# Mutating a Helical Minibinder against Dihydroneopterin Aldolase

The starting design is a 64-residue minibinder whose three helices rest against dihydroneopterin aldolase from Sutterellaceae. Its structures and all binding effects described here are computed from modelled interfaces rather than measured.

Target sequence: MTLEELQLSCRRIYIEDLRLLARLGIYPHEIAAAQEILISASVWVDKKPLGEDIENTVSYATLAEIARRIVRSHHFLVETVVEEMIREIRVLPGVRAGRVDCRKTHAVTGADASGVEEFFLNEQ

Starting binder: NEMSASERREYELYVKIVMKVAEKGIDVAEFLRIYREVREANGDSYKTRAAQMEDLLAALEAAQ

The predicted pose of the binder on its target:
């Protein structure tokens, strides 16, 4: 499936820059410190005809709930947060593709944010 | 209200993992390599987050 096919045949459902406090790190001095992160996530789901099947609808509230639950636990790196999120969102009903972005707002002096972004495509 | 038994176990494992990383001087790149190897070894098998963290801790202990 190409990008154009996704854009024409799918609805994008998303959250952008959800602000959370995360306990991230692989070093002891990071255990107690909370860090501000911004999470963005998108899923592309098939467009439904008139009379939509409501039982299979993914919502942006679903994406936010997953992000908040994952970030509640201690995590190692922004990479591991992104990977855990992708594992959960790619199995949601009707998802053909998705994107997760996790950014730290204070990691690089002079930068507004730095982080990791990953896309996935489901074979269906 | 209170931390569940599984949340407490996860926190205890998290602390052990970061202390092991410091003890062995494991950097971010090596940590990611080990983390991804453990996750791939688990494949599609069902494991709790705590069980996955136990496997990770054991892999970090074995690292040179």

Binder helix 1 lies along the target's G25–I31 stretch and reaches R72, H74 and F76. Helix 2 covers target I26, F76 and L77 and extends to the helix bearing E79, T80 and E83. Helix 3 meets the target's S73–F76 loop.

## 1. E7D and F31M

With E7D and F31M in place, the binder is predicted to hold the target far more loosely. Binder E7 forms a salt bridge with target R72, while F31 packs against target I26, F76 and L77. Aspartate shortens the charge's reach and methionine removes a rigid ring. Either could matter, but the variant has no reliable pose to examine and is discarded.

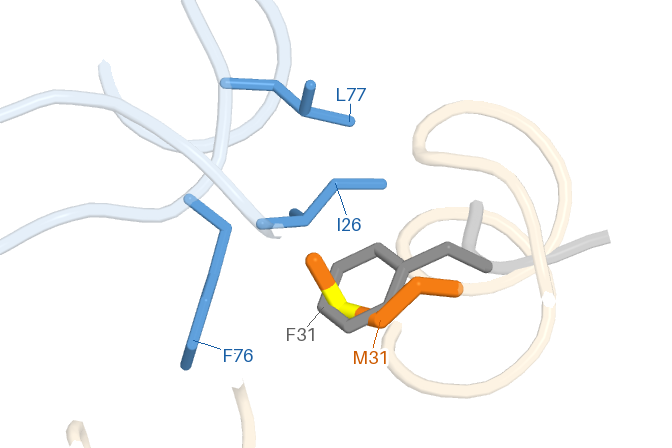
F31M overlaid on the earlier pose near target I26, F76 and L77, with the old side chain gray, the new one orange and target residues blue. Here and below, any dashes link polar atoms that lie close in one sampled model; the description keeps to bonds found in a majority of the models.

## 2. E7Y and Y11M

By the model's reckoning, the E7Y and Y11M variant binds more weakly than the starting design, which stays. Y7 only grazes target R72 and H74, and M11 keeps the tyrosine's contact with target H74 but loses I31. Binder V15 also leaves I31. A new hydrogen bond from binder Y14 to the target H75 backbone apparently cannot offset the lost salt bridge and packing.

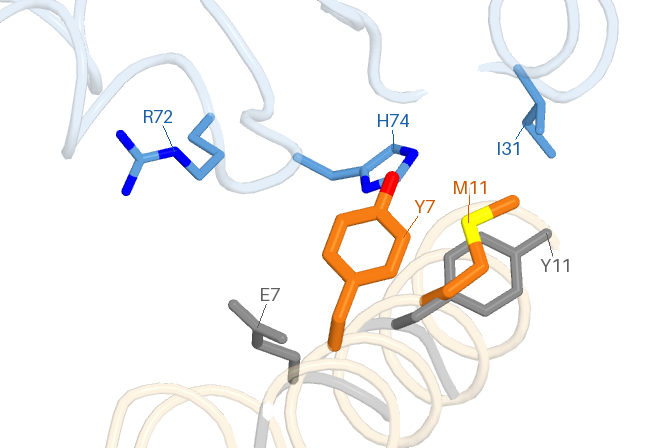
Y11M and E7Y beside target I31, R72 and H74.

## 3. R39N

Where R39N is made, predicted affinity climbs, and the mutation is carried forward. On helix 2, R39 packs and forms a salt bridge with target E83, but also sits near the positive target R87. Neutral asparagine merely brushes R87, and binder V15 loses contact with target I31. Relief of charge repulsion plausibly outweighs these losses, especially as binder R36 still pairs with E83.

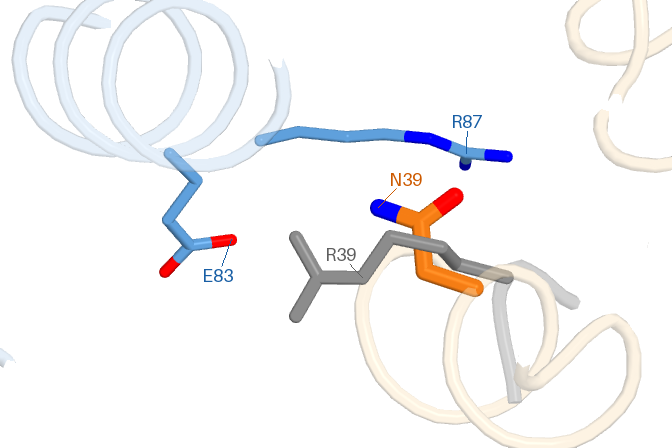
R39N beside target E83 and R87.

## 4. Y14F and Q52H

Once Y14F and Q52H are introduced, modelled binding is much looser, so both are dropped. Binder Y14 hydrogen-bonds to the target G25 backbone and packs against I31, H74 and F76, whereas Q52 on helix 3 scarcely reaches target R87. Losing the tyrosine hydroxyl is the likelier cause, though the paired change and an uncertain pose leave this unproven.

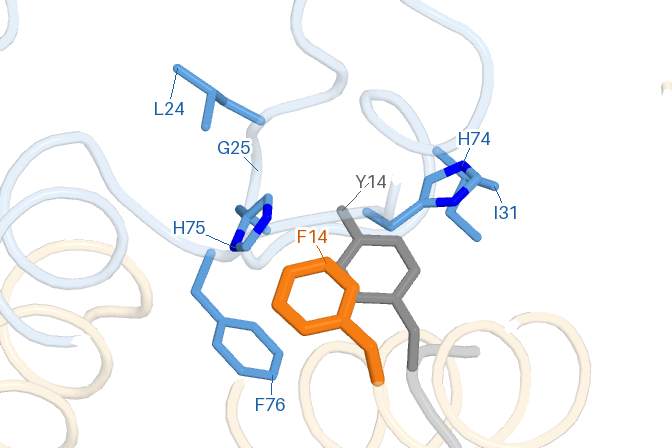
Y14F overlaid on the earlier pose among target G25, I31, H74 and F76.

## 5. R49T

The model rates R49T a far weaker binder than the best design so far, and it is set aside. In the R39N design, R49 hydrogen-bonds to target H75 and the H74 backbone and forms a salt bridge with E84. Threonine makes no lasting contact, probably because it is too short to reach the loop from helix 3.

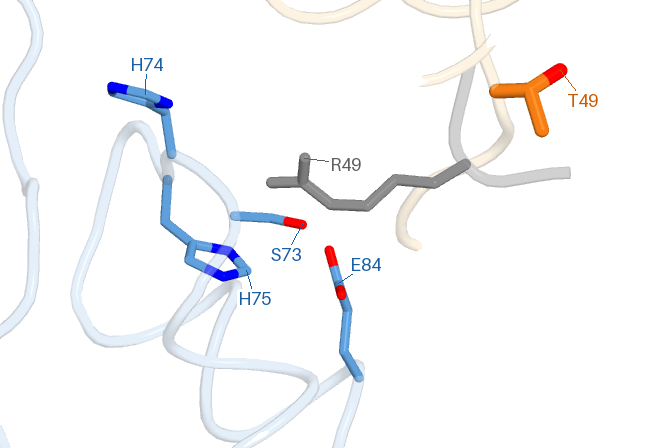
R49T beside target S73, H74, H75 and E84.

## 6. Y11V and L32N

With Y11V and L32N, predicted affinity falls sharply, and neither is kept. Binder Y11 lies against target I31 and H74, and L32 against target L77 and E79. Valine offers less surface, while asparagine puts a polar amide beside a leucine. Both could erode packing, but no dependable pose emerges and their effects cannot be separated.

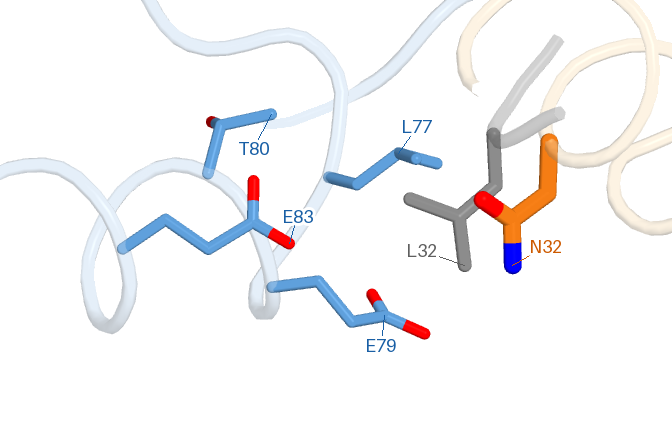
L32N beside target L77, E79, T80 and E83.

## 7. V28F and K47E

Carrying V28F and K47E, the binder is expected to bind much more loosely, and the variant is discarded. Binder V28 fits against target I26 and L77, while K47, in a loop, has no persistent target contact. The model cannot place the variant with confidence. A bulky ring may crowd the valine's site, although the charge reversal could also contribute.

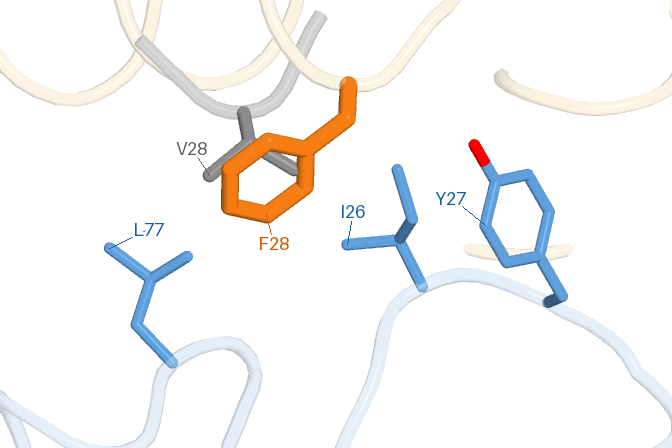
V28F beside target I26, Y27 and L77.

## 8. Y35H

According to the model, Y35H binds far more weakly than the best design so far and is not retained. Like the tyrosine on helix 2, histidine packs against target F76 and T80. It even adds a hydrogen bond to target E83, and binder V15 regains target I31. These contacts do not explain the loss, though a smaller, more polar ring may cover the surface less well.

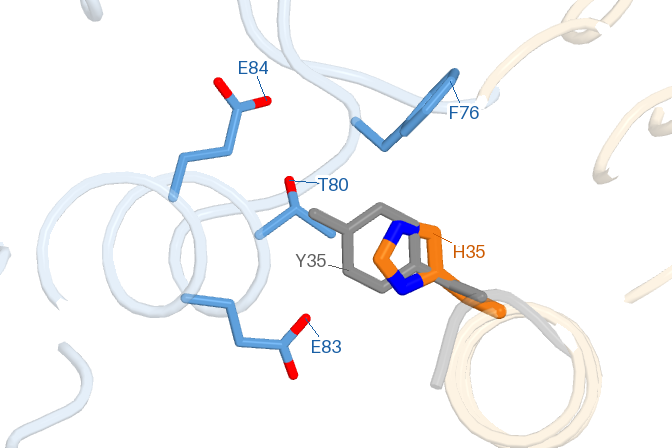
Y35H beside target F76, T80, E83 and E84.

## 9. Y14E

Where Y14E is made, computed affinity drops steeply, so the tyrosine stays. No credible pose remains. Glutamate removes the ring lying against target I31, H74 and F76, and its carboxylate cannot donate a hydrogen bond to a backbone carbonyl. Burying a charge among these residues is probably costly as well.

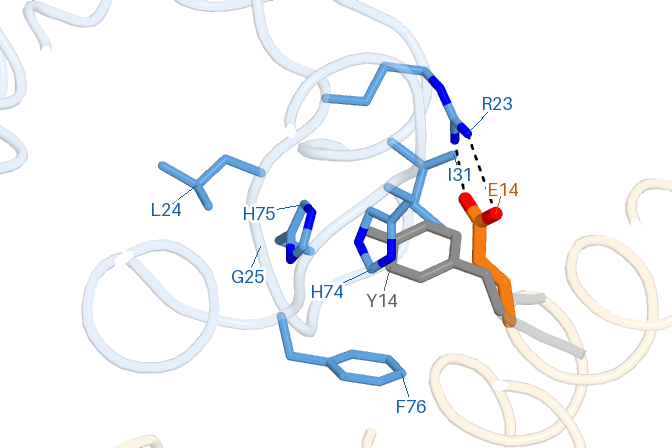
Y14E among target G25, I31, H74 and F76.

## 10. Y14W

Once Y14W is introduced, the binder is predicted to bind far more loosely, and it too is dropped. Tryptophan preserves the packing on target I31, H74 and F76 and adds R23, but hydrogen-bonds to the backbone of H75 instead of G25. Aromatic bulk alone therefore seems insufficient, and the site appears to favor tyrosine's shape and its bond to G25.

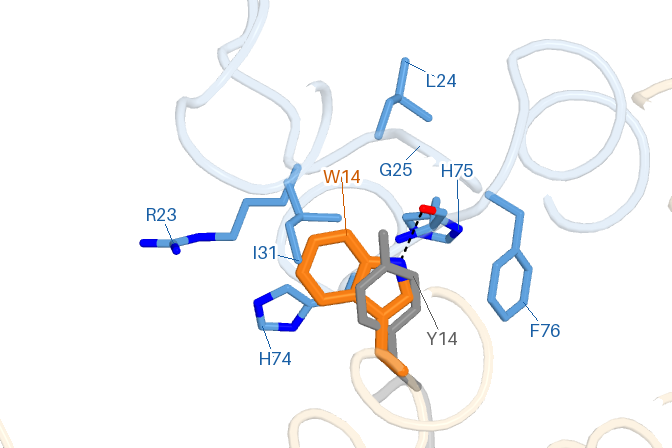
Y14W among target R23, G25, I31, H74, H75 and F76.

## 11. D27V

By the model's reckoning, D27V binds about as well as the best design so far, which remains the R39N design. In the loop before helix 2, binder D27 only skims target I26 and Y27, and valine skims just Y27. So peripheral a position seems to gain little from trading a charge for a small nonpolar group.

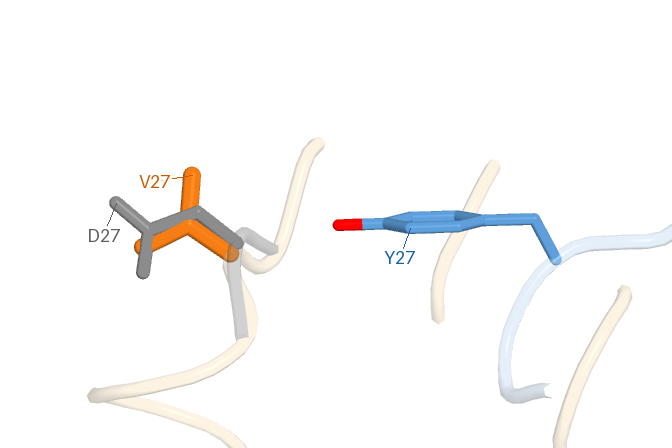
D27V beside target Y27.

## 12. D27F and R49Y

With D27F and R49Y, predicted affinity rises, and both are carried forward alongside R39N. Binder F27 stays at the fringe of target I26 and Y27. Y49 gives up the salt bridge to target E84 but keeps the hydrogen bonds to H75 and the H74 backbone, and packs on S73 and H75. Binder Y35 leaves target F76 and hydrogen-bonds to E84, while binder M53 now contacts F76. The contacts point to R49Y as the main contributor, but it is not tested alone.

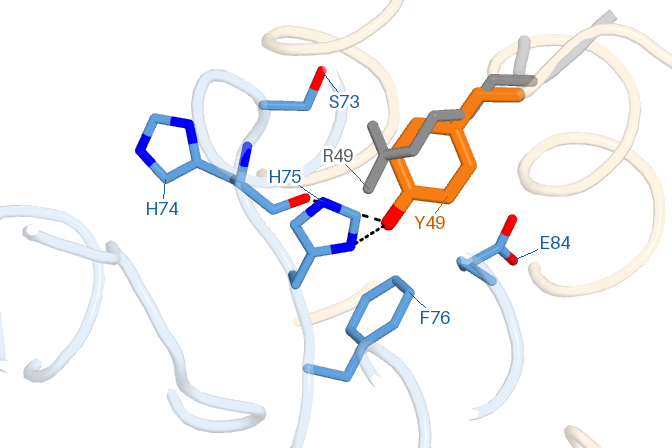
R49Y beside target S73, H74, H75, F76 and E84.

## 13. Y14E and I17L

When Y14E and I17L are added, modelled binding becomes much looser, with no trustworthy pose, and both are rejected. Y14 again loses the ring and hydroxyl that engage the target, while I17L reshapes a side chain resting on target F76. Since Y14E alone is already very damaging in the R39N design, this variant says little about leucine.

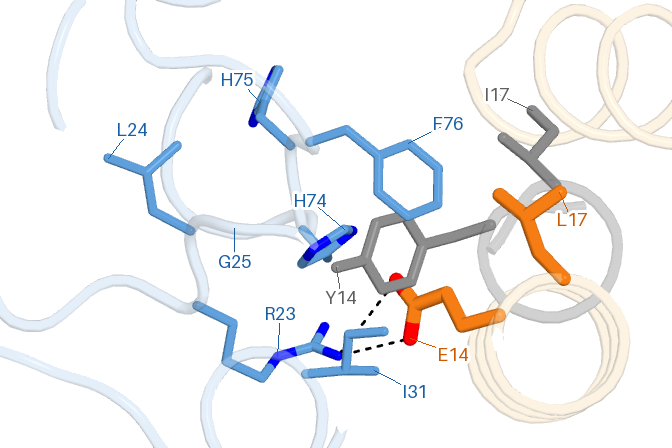
Y14E and I17L near target G25, I31, H74 and F76.

## 14. E7I

The model judges E7I a far weaker binder than the best design so far, so it is discarded. Isoleucine cannot replace the salt bridge to target R72, and the pose becomes uncertain. Every variant lacking E7 is predicted to fare worse, suggesting that this charge pair matters, although the earlier Y7 variant keeps a pose without it.

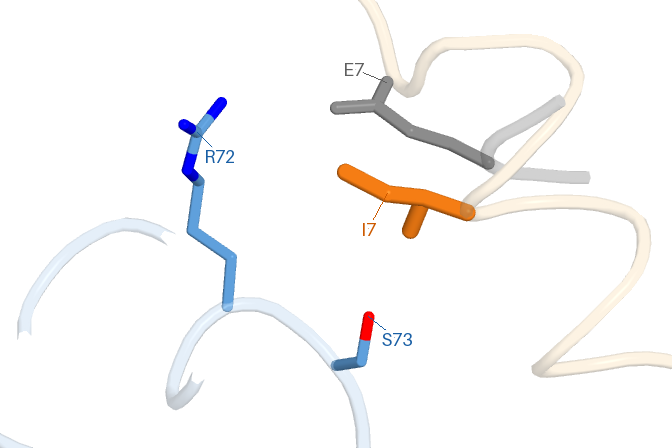
E7I beside target R72 and S73.

## 15. F27H and M53V

Where F27H and M53V are made, expected affinity falls heavily, and neither is kept. Binder F27 only grazes target I26 and Y27, whereas M53 packs against target F76. Valine is shorter and less suited to a helix, making it the more plausible cause, but the variant lacks a convincing pose and neither mutation is isolated.

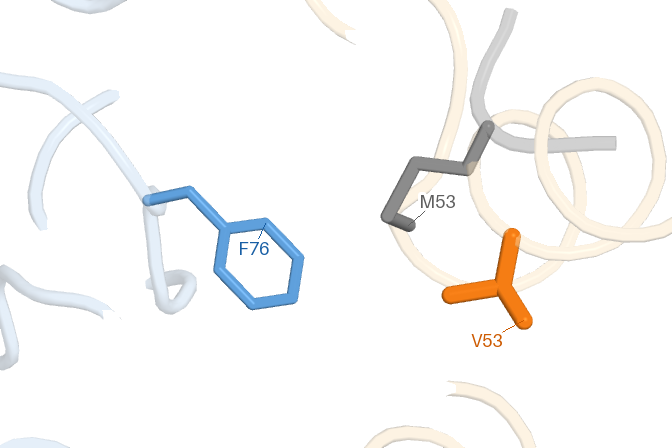
M53V beside target F76.

## 16. L56R

With L56R in place, the binder is predicted to grip far more loosely, so leucine is retained. L56, on helix 3, packs against target F76, and the model finds no secure placement for the variant. A long, charged side chain probably disrupts the nonpolar cluster around that ring.

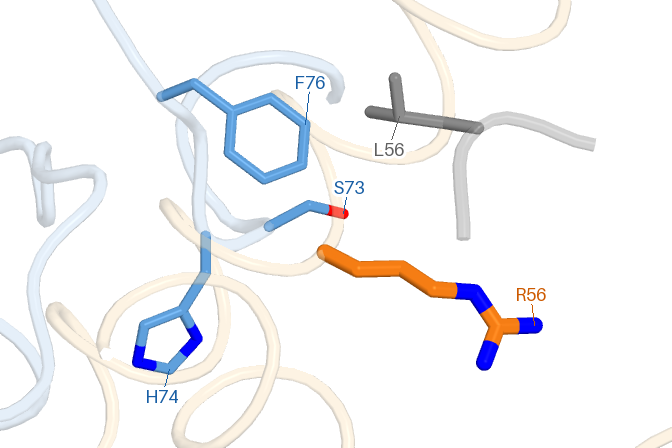
L56R overlaid on the earlier pose near target S73, H74 and F76.

## What the target asks of a binder

The best design overall is variant 12, which carries D27F, R39N and R49Y. It has a confidently modelled interface and is predicted to bind better than the starting design.

Final binder: NEMSASERREYELYVKIVMKVAEKGIFVAEFLRIYREVNEANGDSYKTYAAQMEDLLAALEAAQ

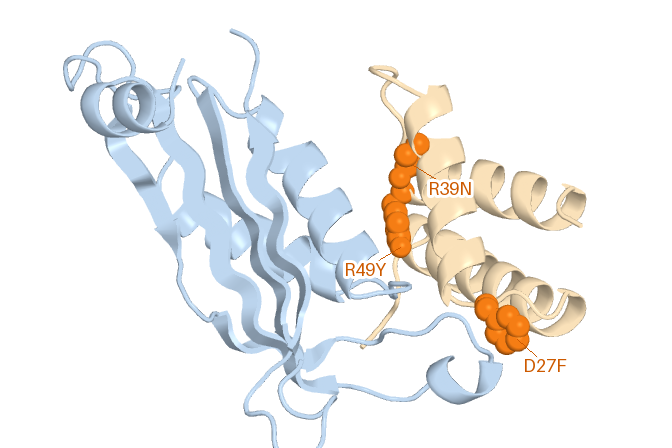
The final complex, with the target pale blue, the binder pale orange and side chains differing from the start as orange spheres.

The predictions favor nonpolar cover for target F76, supplied by binder Y14, I17, F31, M53 and L56. Binder Y11, V18, V21, V28 and L32 extend this packing across target I26–I31 and L77, though these positions are tested only in paired mutations or not at all.

Around that core, the model prefers tyrosine at binder position 14, bonding to the target G25 backbone, and tyrosine over histidine at 35. It favors glutamate at 7, facing target R72, and neutral asparagine over arginine at 39, near target R87. Position 49 appears to need a side chain long enough to hydrogen-bond with target H74 and H75, as tyrosine and arginine do. Position 27 tolerates nonpolar replacements.

The predictions argue against placing charge beside target F76, replacing binder Y14 even with another aromatic residue, shortening the side chain at 49, or giving up the salt bridge to target R72.